# Design review: a helical minibinder for phosphoribosyl-ATP pyrophosphatase

The binder covered a helical surface of phosphoribosyl-ATP pyrophosphatase, running from a proline and a tyrosine, past a glycine and two glutamates, to valines and an isoleucine bordered by a glutamine and an arginine. All structures and binding effects described here were computed, not measured.

Target sequence: MAFLTELEAVIRSRRTATGAKSYTKTLFNRGTPYIAQKVGEEAVELVIAAVQGDKARIVSEAADLMYHLLVLLEANDLSLADLASELAARHN

Starting binder, 91 residues: SEEREEAKRHTRNLIDYVKRKLPKGLRENDENMRAKIRAIRRAARGGSFRIIRRGRRLIRRARRTAKLQKRVLRRILNGFIASLEALLNSL

Predicted structure:
């Protein structure tokens, strides 16, 4: 959690950054439908890796999915805290 | 509207992505199976009757596993395509 919170802060800072472009800034510039496409693509890669039992690839694709999920949340003015609150509400 | 057309474009791009990845995933699955079979044959080469018989059982299991994995992959990804096509039609 601590690292994911740090990553979220980095992603947030890149949303408003000026100067040289980054991949993250490009995602924000392209907008929510494009970011959602990227989330879907990483989910597909994770499914393939999981069905094949490729543990190393499962981790790498899950990390890619998590990264784009955080970008999607930020682009929609949502946060990791909002996600955690939703999950906590479901936990008895 | 421009927002609607962007949503359609990126939904269509994702559909195309899944359609491309399905056959690649199936081929990759077969390559993994073939690599397993080659390794089993190497390990059984020059072995006793019991070792060779075990090798043949492991090969049959590898083929069955690959067939089941491909069936599952087709089901999941074709389901994903169908859901995305429904989304596209609703836009």
């Amino acid at each position: 959690m601590a690292f994911l919170t740090e990553l979220e802060a980095v992603i947030r800072s890149r949303r408003t950054a000026t100067g040289a472009k980054s991949y993250t800034k490009t995602l924000f510039n392209r907008g929510t439908p494009y970011i959602a496409q990227k989330v879907g693509e990483e989910a597909v890669e994770l499914v393939i890796a999981a069905v094949q039992g490729d543990k190393a690839r499962i981790v790498s694709e899950a990390a890619d999915l998590m990264y784009h999920l955080l970008v999607l949340l930020e682009a929609n003015d949502l946060s990791l805290a909002d996600l955690a609150s939703e999950l906590a509400a479901r936990h008895n | 509207s421009e927002e609607r057309e962007e949503a359609k474009r990126h939904t269509r791009n994702l559909i195309d992505y899944v359609k491309r990845k399905l056959p690649k995933g199936l081929r990759e699955n077969d390559e993994n199976m073939r690599a397993k079979i080659r390794a089993i044959r190497r390990a059984a080469r020059g072995g006793s009757f019991r070792i060779i018989r075990r090798g043949r059982r492991l090969i049959r299991r590898a083929r069955r596993t690959a067939k089941l994995q491909k069936r599952v992959l087709r089901r999941i990804l074709n389901g994903f395509i169908a859901s995305l096509e429904a989304l596209l039609n609703s836009l």

The binder's first helix ran the length of this surface, while its second lay against target Val44, Val47, Ile48 and Val51. Each round mutated the current lead, meaning the best binder up to that point.

## The two ends of the site

In round 1, Gly25 to Glu was predicted to be unfavorable for binding. The glycine backbone had hydrogen-bonded to target Gln52. Glutamate also bonded to Gln52 and added packing on target Ile48, so the contacts did not explain the loss.

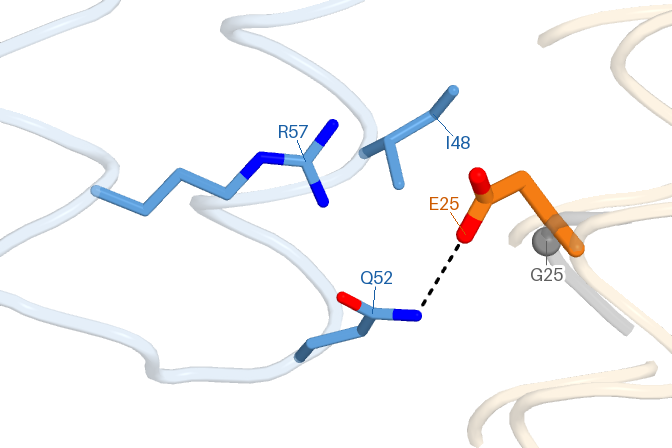
Gly25 to Glu near target Ile48, Gln52 and Arg57, with the old residue in gray, the new in orange and the target's residues in blue. These views use one predicted model apiece and draw its polar contacts as dashes; the text counts only contacts that most of the models share.

Under round 2's His10 to Leu and Gln69 to Leu, predicted affinity fell sharply. His10 had rested on target Pro33 and Tyr34 and hydrogen-bonded to Gln37, while Gln69 had bonded to the backbone of target Val51. The variant could not be placed reliably, perhaps because leucine side chains can form neither bond.

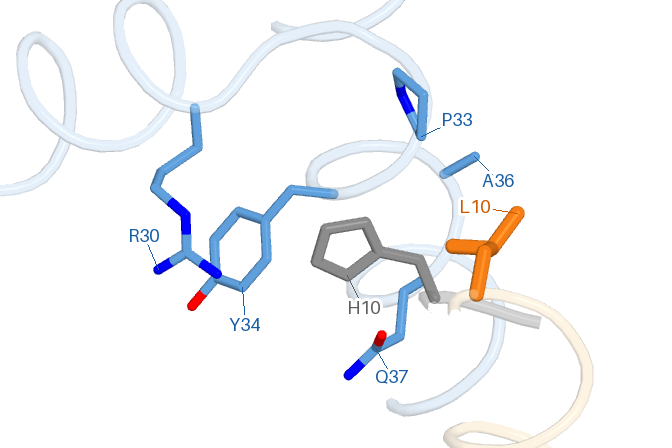
His10 to Leu beside target Pro33, Tyr34 and Gln37.

In round 3, the Leu73 to Asn variant was predicted to perform far worse than the current lead. Leucine had lain against target Ile48, and no dependable complex emerged without it. A polar amide probably made a poor partner for that hydrocarbon side chain.

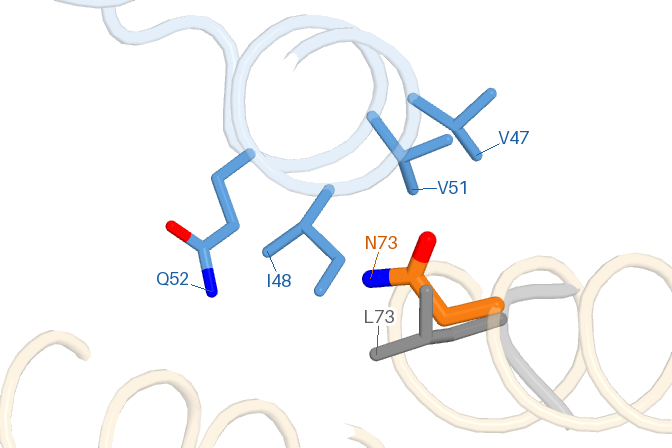
Leu73 to Asn near target Val47, Ile48 and Val51.

## The central glutamates and the proline end

In round 4, Tyr17 to Ile greatly weakened the modelled interaction. Tyrosine had covered target Glu41 and Val44 and hydrogen-bonded to Glu45. The variant's placement was uncertain, but a short, branched side chain presumably could not span that patch.

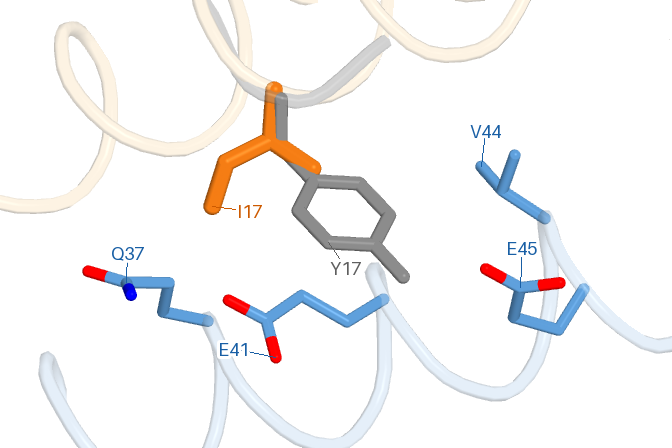
Tyr17 to Ile facing target Glu41, Val44 and Glu45.

Round 5's Tyr17 to Arg was computed to be strongly unfavorable for binding. It yielded no convincing complex despite the target glutamates nearby, suggesting that positive charge could not replace the ring's packing.

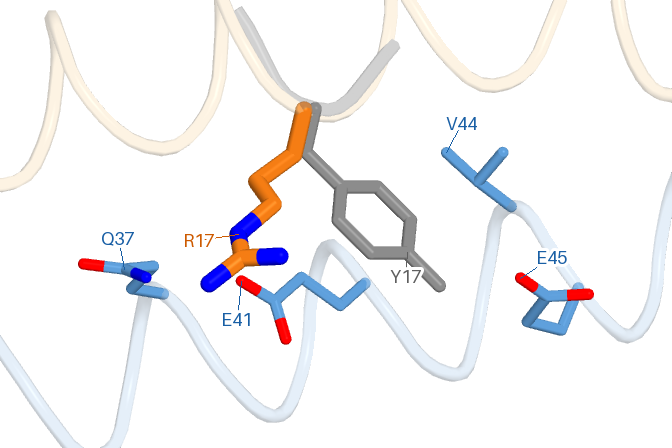
Tyr17 to Arg facing target Glu41, Val44 and Glu45.

With Ala7 to Phe in round 6, predicted affinity went up. Alanine had only grazed target Pro33, whereas phenylalanine packed against it, plausibly because aromatic faces pair well with proline rings. Binder Glu6 also gained contact with Pro33, as did binder Leu73 with target Val51. This variant became the current lead.

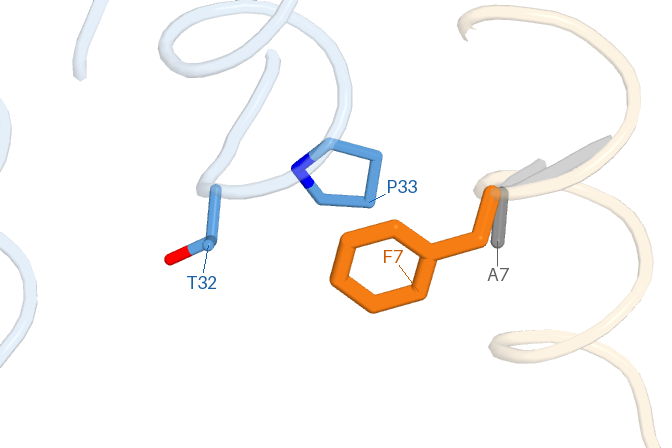
Ala7 to Phe beside target Thr32 and Pro33.

Round 7's variant, combining Phe7 to Leu, Leu14 to Ile and Glu28 to Gln, fared far worse in prediction than the current lead. Phe7 had covered target Pro33, Leu14 had sat over target Gly40 and Glu41, and Glu28 had formed a salt bridge with target Arg57. Without a reliable structure, the lost ring, altered branching and lost charge all remained possible causes.

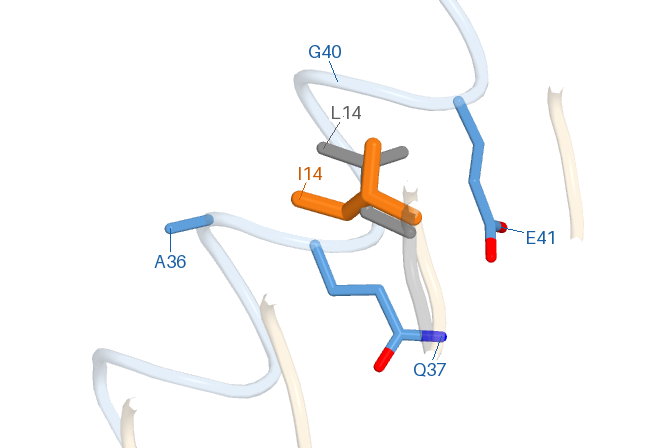
Leu14 to Ile near target Gln37, Gly40 and Glu41.

In round 8, Tyr17 to Trp with Lys21 to Arg strengthened the predicted interaction. Tryptophan still covered target Glu41 and Val44, and packed against Glu45 instead of hydrogen-bonding to it. Arginine, like lysine, formed a salt bridge with target Glu45 and lay on Ile48, close to the like charge of Arg57.

Binder Leu77 gained contact with target Val44, while binder Glu28 lost its salt bridge and Leu73 left target Val51. The broader ring may have outweighed these losses, although neither mutation was tested alone. Both were carried forward.

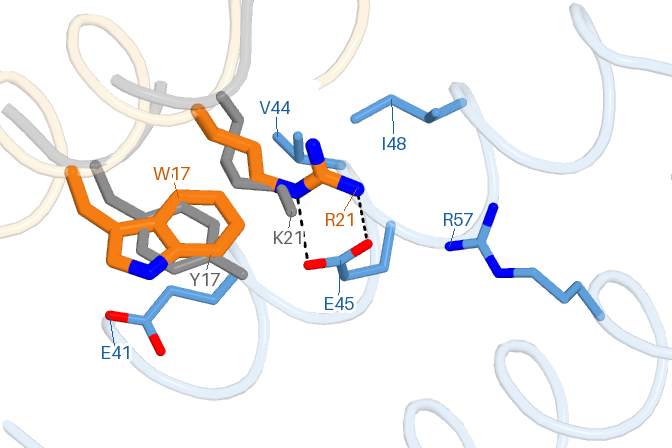
Tyr17 to Trp and Lys21 to Arg with target Glu41, Val44, Glu45, Ile48 and Arg57.

Round 9's Trp17 to His and Gln69 to Tyr were predicted to be highly unfavorable together. No trustworthy arrangement resulted. Histidine offered less surface to target Glu41, Val44 and Glu45, and tyrosine may have been too bulky to reproduce glutamine's bond to the backbone of target Val51.

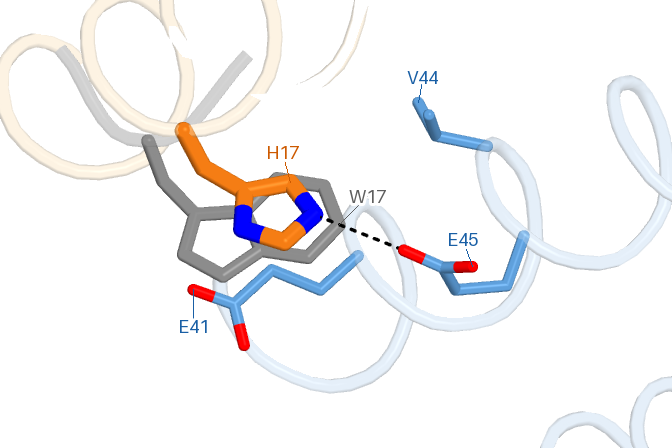
Trp17 to His beside target Glu41, Val44 and Glu45.

Under Trp17 to Val, Val18 to Phe and Gly25 to Gln in round 10, expected affinity dropped steeply. In the current lead, Val18 and Gly25 had only brushed target Val44 and Gln52, respectively. The new binding mode was unresolved, but a ring at binder position 18 apparently did not compensate for removing the one at 17.

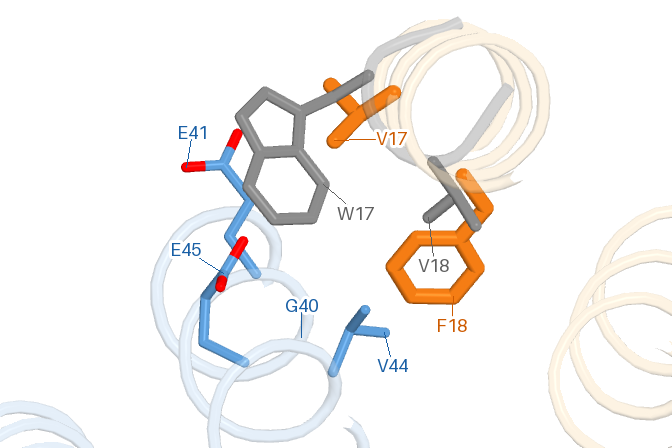
Trp17 to Val and Val18 to Phe near target Gly40, Glu41, Val44 and Glu45.

In round 11, the variant with His10 to Tyr, Arg21 to His and Leu73 to Pro was predicted to bind far worse than the current lead. Its contacts could not be established. Bonds to target Gln37 and Glu45 were at risk, and proline may have distorted the second helix where it met target Ile48.

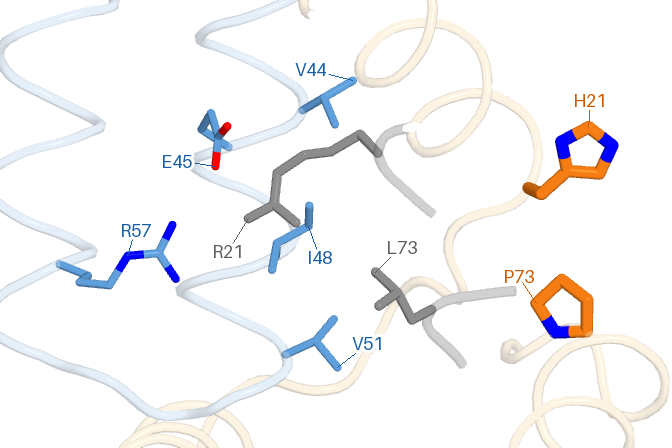
Arg21 to His and Leu73 to Pro, overlaid on the earlier design's pose, near target Glu45, Ile48 and Val51.

Round 12's Phe7 to Leu, Leu14 to Ile and Arg21 to His severely weakened the computed interaction. The variant's position was again uncertain. Histidine, short and mostly neutral, was unlikely to keep the salt bridge to target Glu45. The other two mutations had also appeared in round 7, which cast suspicion on them without isolating either.

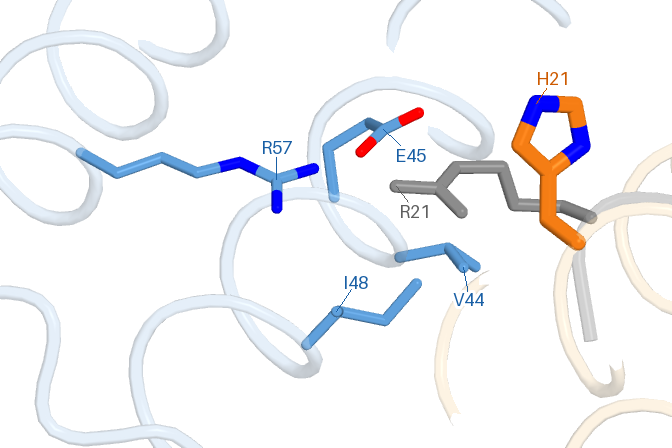
Arg21 to His near target Glu45, Ile48 and Arg57.

## The edges of the interface

In round 13, Glu6 to Lys with Glu28 to Tyr was very unfavorable for predicted binding. Lysine kept the contact with target Pro33, while tyrosine replaced a hydrogen bond to target Gln52 with packing. That lost bond may have mattered, as may the removal of negative charge near target Arg30 and Arg57.

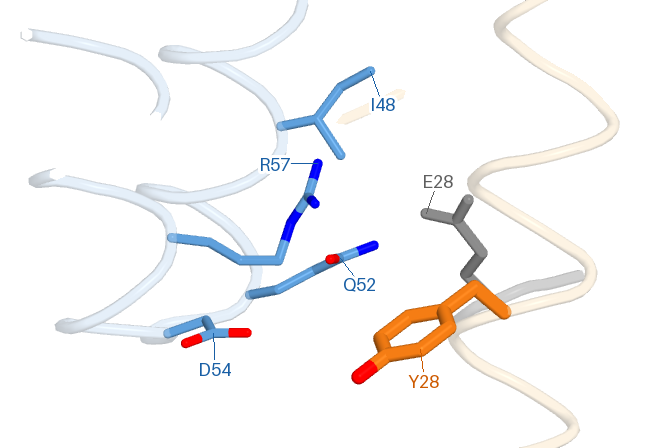
Glu28 to Tyr beside target Gln52, Asp54 and Arg57.

## The nonpolar strip from target Gly40 to Val51

Under Leu77 to Ile in round 14, predicted affinity held about steady. Leucine had packed against target Val44, whereas isoleucine only skimmed Val44 and Val47. Binder Leu73 regained target Val51, possibly offsetting the looser fit. The current lead kept Leu77.

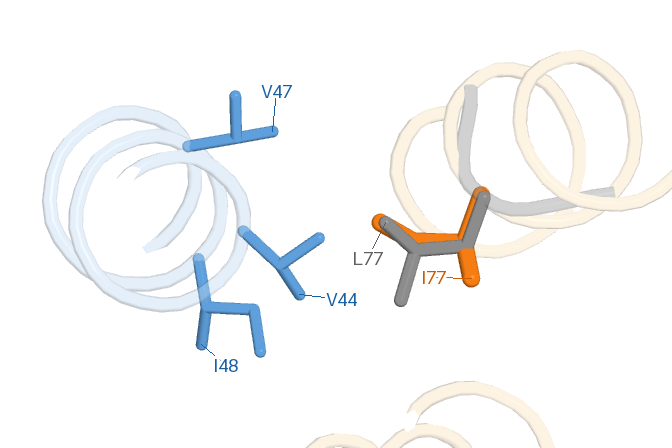
Leu77 to Ile near target Val44, Val47 and Ile48.

Round 15's variant, Leu14 to Glu with Leu77 to Gln, performed far below the current lead in prediction. Residue 14 stayed on target Gly40 but shifted from Glu41 to Gln37. Gln77 touched target Val44 and Ile48, and binder Leu73 reached target Val51. Since contact persisted, the likely cost was burying polar groups, including a negative charge near target Glu41.

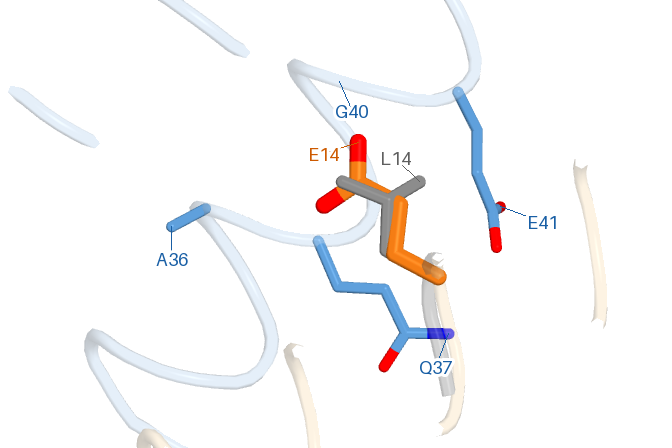
Leu14 to Glu beside target Gln37, Gly40 and Glu41.

In round 16, Leu73 to Val with Leu77 to Phe greatly weakened the predicted interaction. Residue 73 moved from target Ile48 to Val51, while phenylalanine reached both Val44 and Ile48. Binder Leu14 picked up target Gln37, and binder Glu28 lost its hydrogen bond to target Gln52. Both replacements were hydrophobic, so shape seemed to matter too.

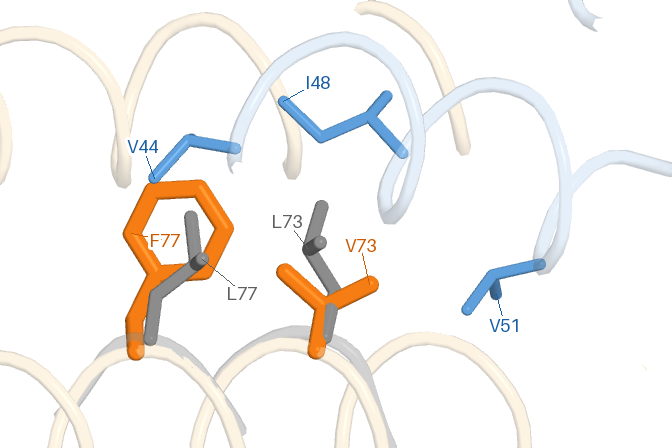
Leu73 to Val and Leu77 to Phe against target Val44, Ile48 and Val51.

## Around target Gln37 and Gln52

Round 17's Phe7 to Ile, His10 to Tyr and Leu14 to Gln were computed to be strongly unfavorable for binding. Isoleucine scarcely reached target Pro33, where phenylalanine had covered both Thr32 and Pro33. Tyrosine stayed on target Pro33 and Tyr34 but lost the bond to Gln37. Gln14 left target Gly40 and Glu41 to bond with the Gln37 backbone, which apparently did not repay these losses.

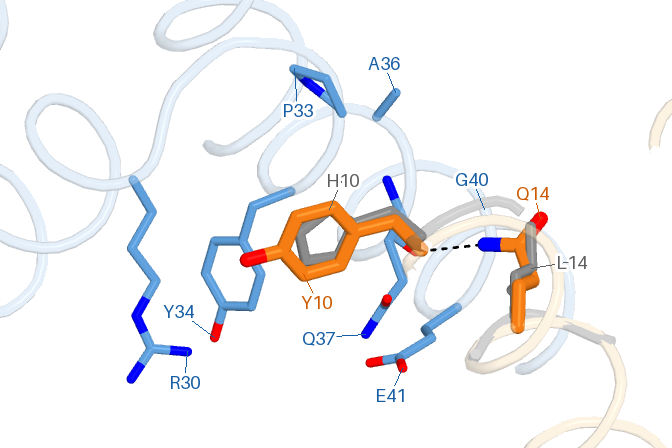
His10 to Tyr and Leu14 to Gln near target Pro33, Tyr34, Gln37, Gly40 and Glu41.

With Asn29 to Ile, Met33 to Arg and Leu68 to Arg in round 18, predicted affinity rose. Isoleucine settled against target Gln52, which asparagine had hardly reached, and binder Glu28 recovered its salt bridge to target Arg57. Neither new arginine made lasting contact with the target, although they may have helped indirectly, so credit could not be assigned to one mutation. All three were kept.

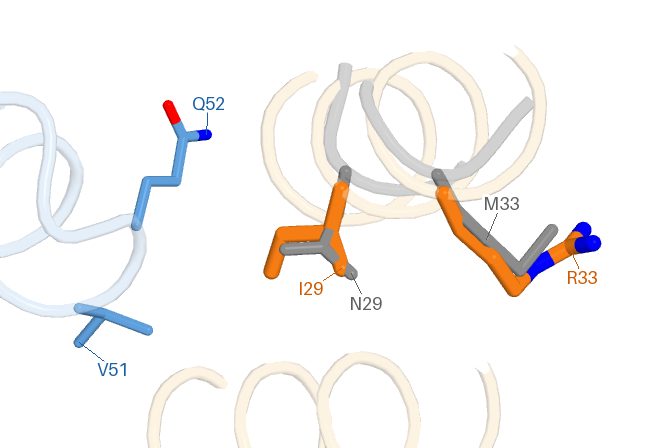
Binder Asn29 to Ile and Met33 to Arg, with target Val51 and Gln52.

## The whole interface

The round 18 design was the best overall, with a confidently modelled interface and far better predicted binding than the start. It carried Ala7 to Phe, Tyr17 to Trp, Lys21 to Arg, Asn29 to Ile, Met33 to Arg and Leu68 to Arg.

Final binder: SEEREEFKRHTRNLIDWVKRRLPKGLREIDENRRAKIRAIRRAARGGSFRIIRRGRRLIRRARRTAKRQKRVLRRILNGFIASLEALLNSL

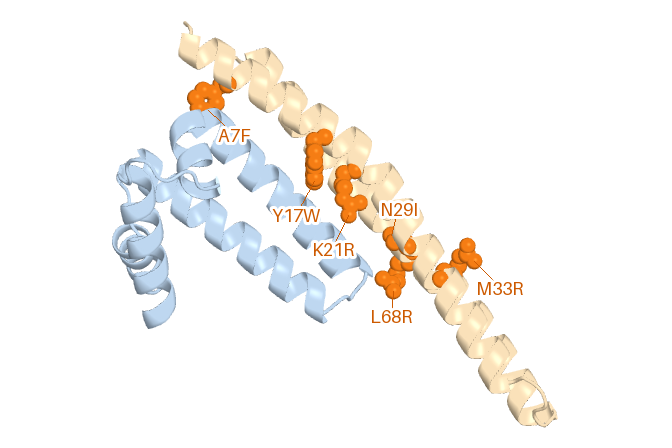
The final complex, with the target in pale blue, the binder in pale orange and side chains that differ from the start as orange spheres.

The predictions favored large aromatic side chains at binder position 7, over target Pro33, and at position 17, across target Glu41, Val44 and Glu45. They also favored leucine at binder position 14, over target Gly40, and at 73, against target Ile48, with either leucine or isoleucine at 77 near target Val44. Binder Ile76 and Phe80 completed this nonpolar face but were never varied.

Around that core, the favored design paired binder His10 with target Gln37, binder Arg21 with target Glu45, and binder Gln69 with the backbone of target Val51. Binder Glu28 engaged target Gln52 and Arg57, with binder Ile29 packed alongside. Support for these choices, and for Leu14, came only from combined mutations.

The predictions argued against smaller or nonaromatic residues at binder position 17, glutamate at 25 and asparagine at 73. They also disfavored combinations that put polar groups at 14 or 77, reshaped 73 and 77 together, introduced proline into the second helix, or gave up the surrounding hydrogen bonds and salt bridges.